# Designing a nanobody against Imm1

The target is the immunity protein Imm1 from Streptoalloteichus, possibly a single domain of it.

Target sequence: MTYALDVYYYRHDDADSDEPTIVRTRAELDSLIDYIASHEQPNPPVLYARERPRRGRRQRPDHQLTFDLSAAADVGALAYLGEDPDEPGENATGAWVTHTELPVGDAPPLYLDKHVPYQFPTSSALPLERVRAALHEFMTTGQRPRCVQWQDWVRS

Starting nanobody, numbered sequentially along the chain: DVQLVESGGGLVNPGGSLRLSCAASGRYVSSNSMGWFRQAPGKEREFVVAINSRGSKNDAVSLEGRFTISRDNAKNTVYLQINSLRPEDTAVYYCASSEFQHWMVFFNTKFVDYWGQGTLVTVSS

Every structure and change in binding here comes from computation, and none from laboratory measurement.

## The binder's CDR3 and CDR2 loops

What would you expect from two replacements in the binder's CDR3, M to L at position 104 and F to G at position 107?

Prediction: Expect weaker binding. Neither design has a reliable modelled pose, so contacts cannot explain the loss. The starting design remains the current lead.

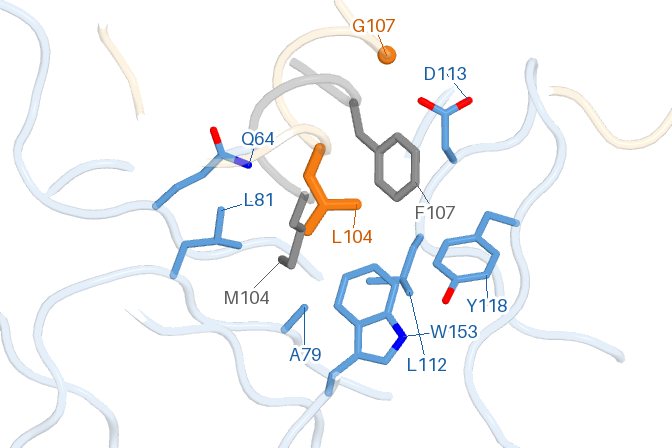
M to L at 104 and F to G at 107 near target L81, L112 and Y118, with old side chains gray, new ones orange and target residues blue. Only one of the repeated predictions is pictured each time, with dashes for its possible hydrogen bonds; only those that persist from model to model count as bonds in the text.

What's the verdict on R to N at position 54, in CDR2, with K to R at position 110, in CDR3?

Prediction: Very favorable, and this becomes the current lead. A credible pose emerges, with binder R110 against target Y8 and binder N54 making no lasting contact. Arginine's flat, charged tip suits an aromatic ring and may explain the gain, though neither replacement is tested alone.

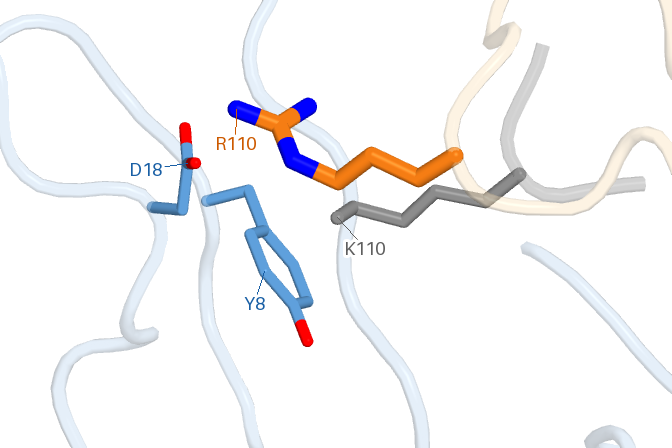
K to R at 110, with target Y8 and D18.

With S to T at position 98 and R to F at position 110, does the binder hold on as well as before?

Prediction: No, it holds on less well. Binder residue 98 loses a faint touch on target R55, and residue 110 leaves target Y8 for P61. Despite some new packing elsewhere, the binder gives up contact with target L112 and a backbone hydrogen bond to target R60. A ring without arginine's charge may seat the loop differently.

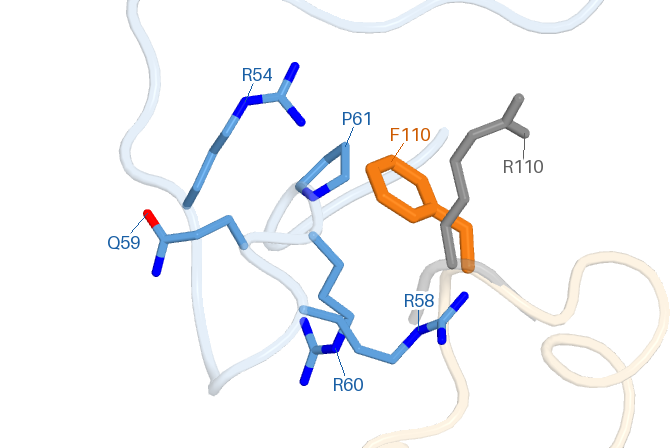
R to F at 110 near target R58, R60 and P61, with the old binder laid onto the new pose.

If the current lead acquires N to S at position 108 and D to V at position 113, which way does binding move?

Prediction: Sharply downward, with no dependable pose. In the lead, binder N108 rests on target V46 and hydrogen-bonds to Y48, while binder D113 forms salt bridges with target R55 and R60. Serine has less reach and valine has no charge, so either could be responsible.

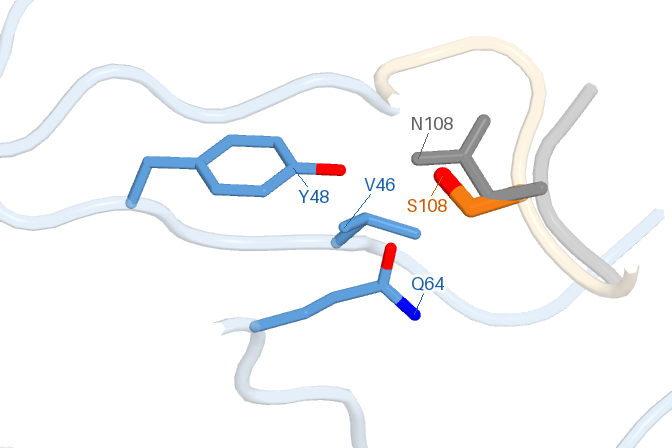
N to S at 108, laid onto the earlier pose beside target V46, Y48 and Q64.

Is binding increased, decreased or unchanged by D to Y at position 59 and H to Y at position 102?

Prediction: Greatly decreased, and the pose becomes uncertain. Binder D59 has no regular partner in the lead, but H102 lies against target A95, where a larger ring may be awkward.

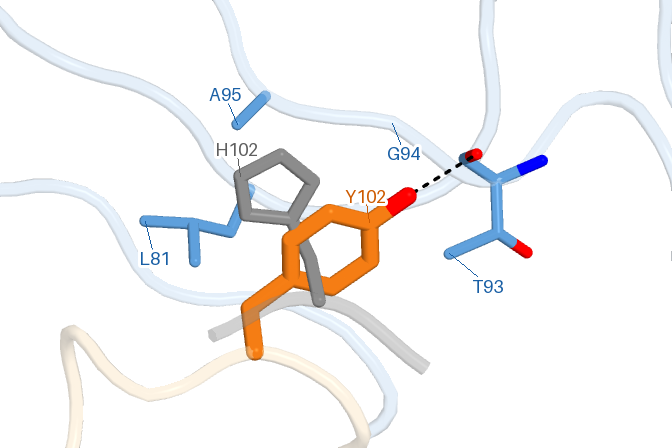
H to Y at 102, with target L81, T93, G94 and A95.

Does the binder become less sticky when H to Y at position 102 is paired with R to G at position 110?

Prediction: Yes, much less sticky, again without a settled pose. Glycine has no side chain to lay against target Y8. Tyrosine at binder position 102 is common to this step and the previous one, but its own effect is not isolated.

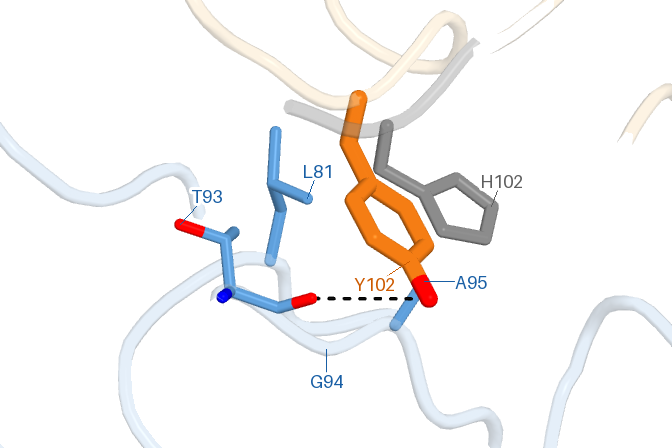
H to Y at 102, beside target L81 and the stretch from T93 to A95.

## CDR3 and the target's arginine-rich loop

What would you expect from F to M at position 111 and V to I at position 112?

Prediction: Expect stronger binding, making this the current lead. Binder F111 touches target Y48, R60 and P61, whereas methionine keeps only P61. Binder residue 112 retains its backbone hydrogen bond to R60, and F100 leaves target H63. Fewer contacts do not explain a gain, although flexible methionine may fit more easily than a rigid ring.

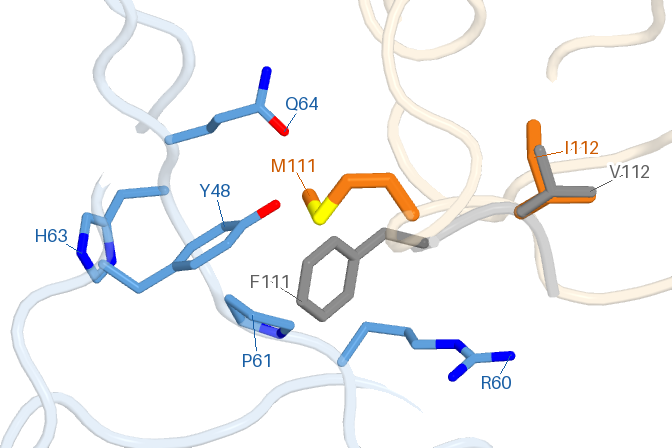
F to M at 111 and V to I at 112, with target Y48, R60 and P61.

What's the verdict on V to F at position 29, N to G at position 58 and F to L at position 107?

Prediction: No real change, so the lead stays. Binder residue 29, in CDR1, has no steady contact either way. Glycine loses the hydrogen bond from binder N58 to target Y118. Of the target residues under binder F107 (L112, D113, V116 and Y118), leucine keeps only Y118. A new backbone hydrogen bond between binder S62 and target V116 may help compensate.

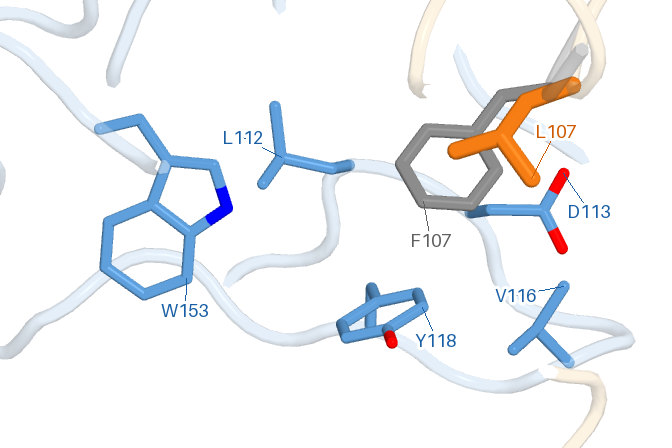
F to L at 107, with target L112, D113, V116 and Y118.

Does the binder hold on as well with F to G at position 100 and D to T at position 113?

Prediction: No, far less well, and no reliable pose remains. Binder F100 spreads over target R55, L81, G82 and T93, a surface glycine cannot cover. Threonine also cannot reproduce the salt bridge from binder D113 to target R60.

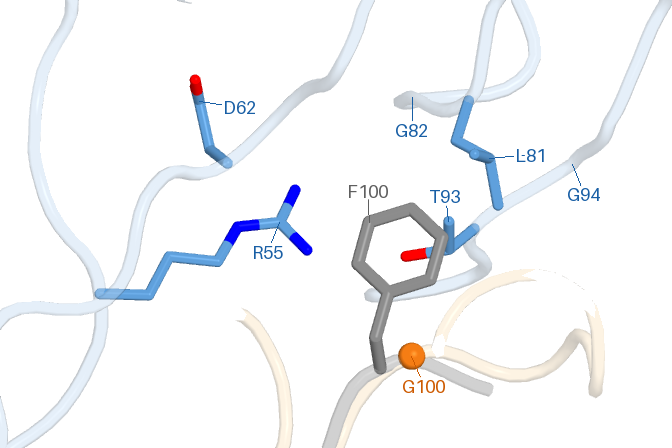
F to G at 100, with target R55, L81, G82 and T93.

Which way does binding move with V to W at position 105 and Y to E at position 114?

Prediction: Downward. Where valine grazes target L81, tryptophan reaches D62, H63, Q64 and L81. Binder residue 114 trades packing on target R58 for salt bridges with R57 and R58. Yet binder F100 comes away from target L81, G82 and T93, suggesting that the bulky tryptophan displaces a useful neighbour.

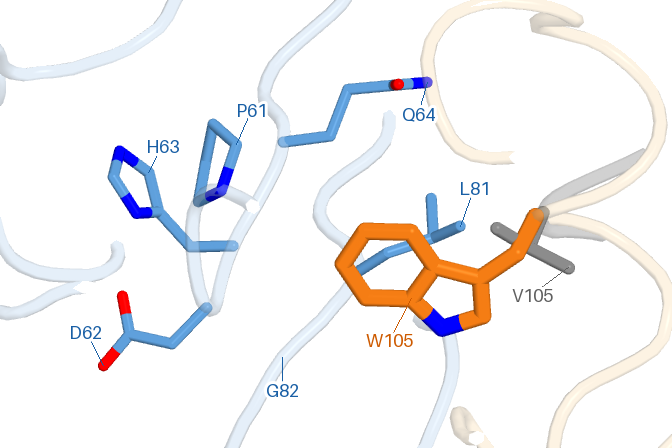
V to W at 105, with target D62, H63, Q64 and L81.

## CDR2 and the middle of CDR3

Is binding increased, decreased or unchanged by N to D at position 54 and K to T at position 57?

Prediction: Essentially unchanged, and the lead stays. Binder residue 54 still has no steady partner, and residue 57 loses only a glancing contact with target R155, while binder M111 picks up target H63. Both CDR2 positions appear peripheral.

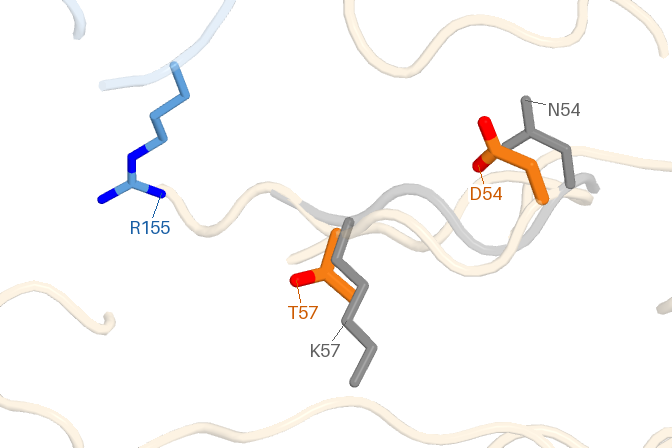
N to D at 54 and K to T at 57, with target R155.

Is the binder less sticky with Y to E at position 28, N to W at position 58 and H to Y at position 102?

Prediction: Yes, less sticky. Binder residue 28 makes no lasting contact either way. Tryptophan exchanges a hydrogen bond to target Y118 for packing on V116 and Y118. Tyrosine keeps target A95, loses W153 and adds L81, T93 and G94, so it can be accommodated in this design. However, binder M104 leaves target L112 and binder D113 loses its salt bridge to R60, which may outweigh the extra packing.

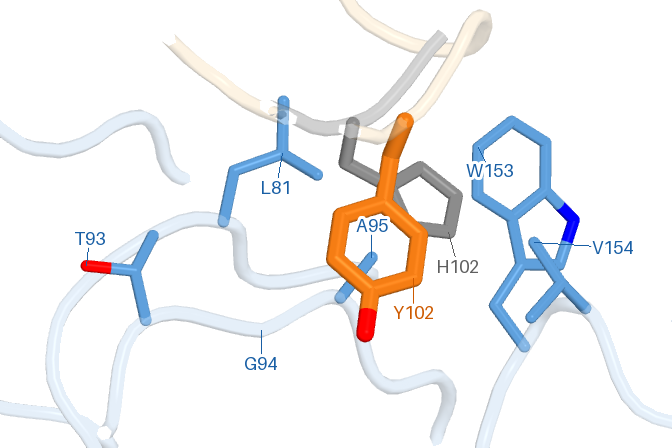
H to Y at 102, with target L81, T93, A95 and W153.

What would you expect from Y to R at position 28, N to T at position 58 and M to F at position 104?

Prediction: Expect weaker binding. Binder residue 28 again finds no partner, and threonine preserves the hydrogen bond to target Y118. Binder M104 nestles among target L81, L112 and W153, whereas phenylalanine touches A95 and L112. The ring may suit this hydrophobic patch less well than a flexible chain.

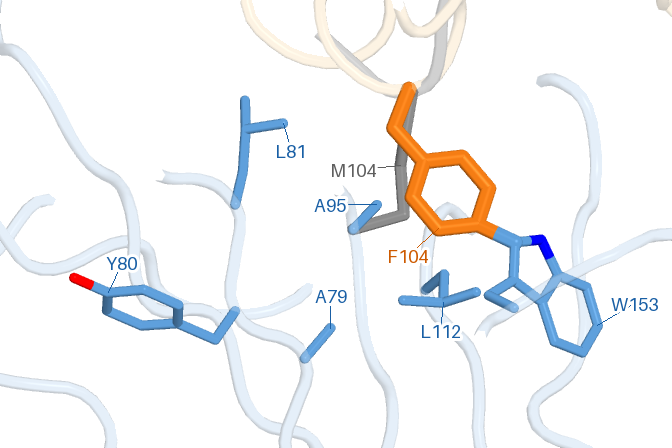
M to F at 104, with target L81, A95, L112 and W153.

## CDR3 against the target's strands and loops

What's the verdict on H to V at position 102 with N to R at position 108?

Prediction: Very unfavorable, with no trustworthy pose. Valine may be too short to span target A95 and W153 as histidine does. Binder N108 sits on target V46 and hydrogen-bonds to Y48 and Q64, an arrangement that long, charged arginine probably disturbs.

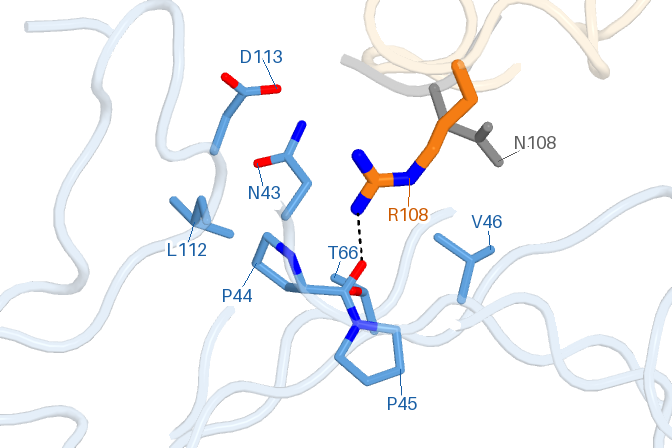
N to R at 108, with target N43, P44, V46 and T66.

Does the binder hold on as well with E to F at position 99, N to K at position 108 and D to I at position 113?

Prediction: No, far less well, and its placement is uncertain. Binder E99 only brushes target R55 and G56. The likelier causes are lysine's poor imitation of asparagine's compact amide and the loss of the charge that pairs with target R60.

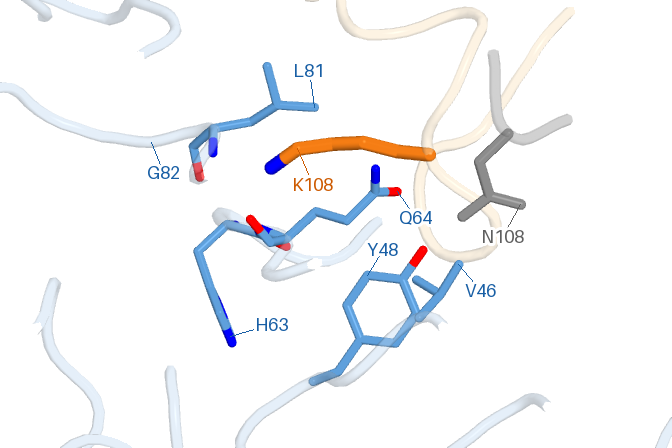
N to K at 108, laid onto the earlier pose beside target V46, Y48 and Q64.

Which way does binding move with N to F at position 108 and D to N at position 113?

Prediction: Steeply downward, with no convincing pose. Phenylalanine's side chain cannot hydrogen-bond to target Y48 or Q64. Asparagine keeps aspartate's shape but lacks its charge. Both positions look sensitive, though neither has been changed alone.

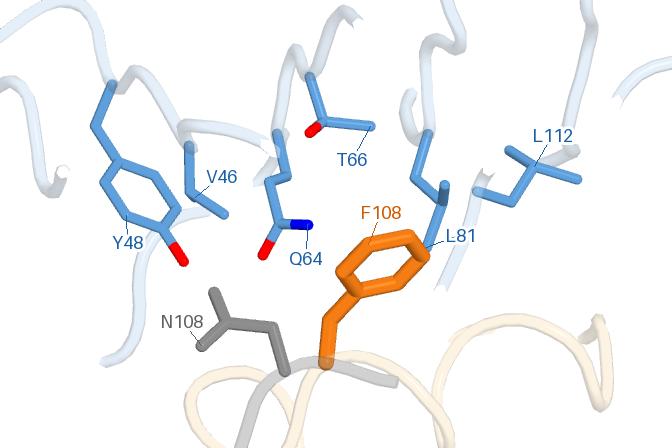
N to F at 108, with target V46, Y48 and Q64.

Is binding increased, decreased or unchanged by N to A at position 58, M to L at position 104 and F to S at position 107?

Prediction: Decreased. Leucine keeps methionine's partners and adds target Y118, but alanine loses the hydrogen bond to that tyrosine. Serine touches only target D113, giving up L112, V116 and Y118, and the binder's own D113 loses its salt bridge to target R60. Since the variant with leucine at 107 holds level, that position may need some hydrophobic bulk.

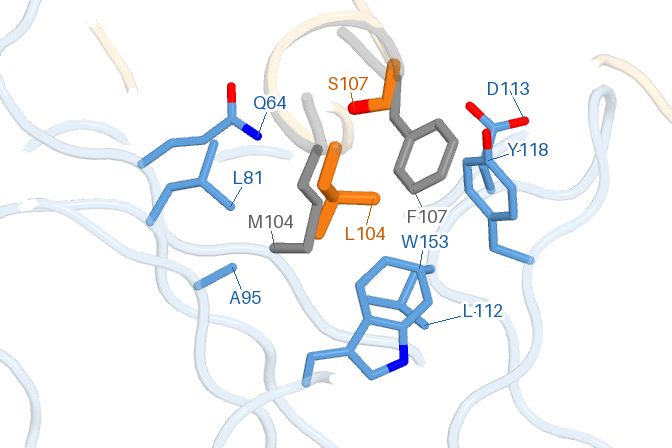
M to L at 104 and F to S at 107, with target L81, L112, Y118 and W153.

Is the binder less sticky with K to F at position 57, Q to T at position 101 and I to D at position 112?

Prediction: No, it becomes stickier and takes over as the current lead. Binder residue 57 loses its faint contact with target R155. Where glutamine skims target T93, threonine packs on A92 and hydrogen-bonds with T93. Binder D112 trades a backbone hydrogen bond to target R60 for packing on R58 and R60 and a salt bridge with R58. Binder N108 gains hydrogen bonds to target N43 and P44, while F100 and H102 shed some packing. The new polar contacts plausibly drive the gain, but the three replacements share the credit.

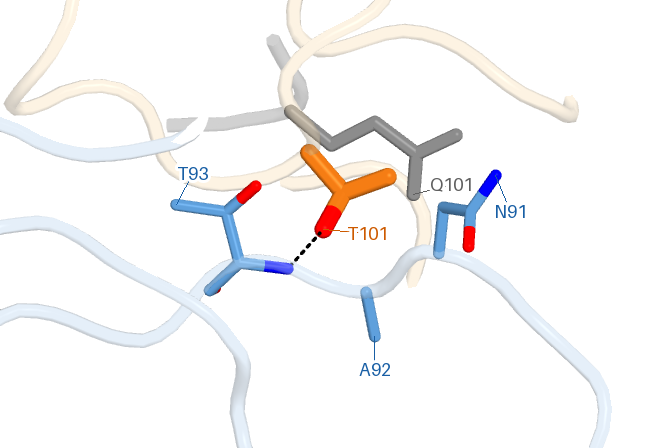
Q to T at 101, with target N91, A92 and T93.

## What the target wants

This lead is the best design overall, carrying N54, F57, T101, R110, M111 and D112. It is predicted to bind far better than the start, with moderate confidence in its interface.

Final sequence: DVQLVESGGGLVNPGGSLRLSCAASGRYVSSNSMGWFRQAPGKEREFVVAINSNGSFNDAVSLEGRFTISRDNAKNTVYLQINSLRPEDTAVYYCASSEFTHWMVFFNTRMDDYWGQGTLVTVSS

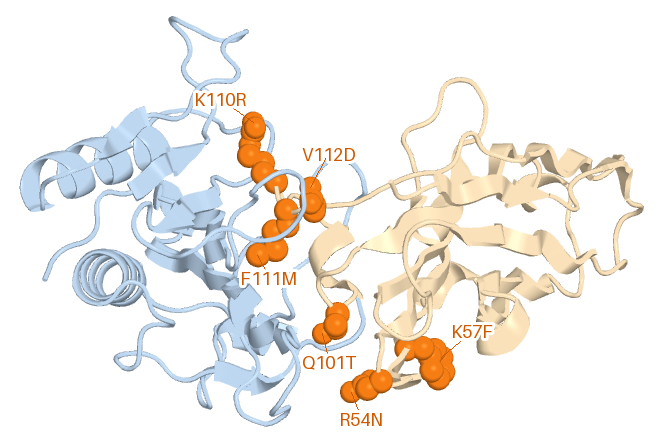
The final complex, with the target pale blue, the binder pale orange and side chains that differ from the start as orange spheres.

The predictions favor an interface carried by CDR3, though every step combines replacements and so single-position preferences are inferences. For packing, they favor binder F100 against target R55 and T93, H102 against A95, flexible M104 and M111 near L81, and a sizeable hydrophobic residue at 107 over Y118.

The polar positions appear more exacting. The models favor a small hydrogen-bonding residue at binder position 101 beside target T93, asparagine at 108, and arginine at 110, which ends up against target Y8 and Y48 with a salt bridge to D18. Aspartates at binder positions 112 and 113 suit the target's arginine-rich loop, although only D112 forms a salt bridge in the final model.

The predictions argue against replacing binder N108 or D113, stripping the side chains from 100, 107 or 110, and putting larger rings at 102, 104 or 105. Extra contacts around one residue can come with losses along the rest of the loop.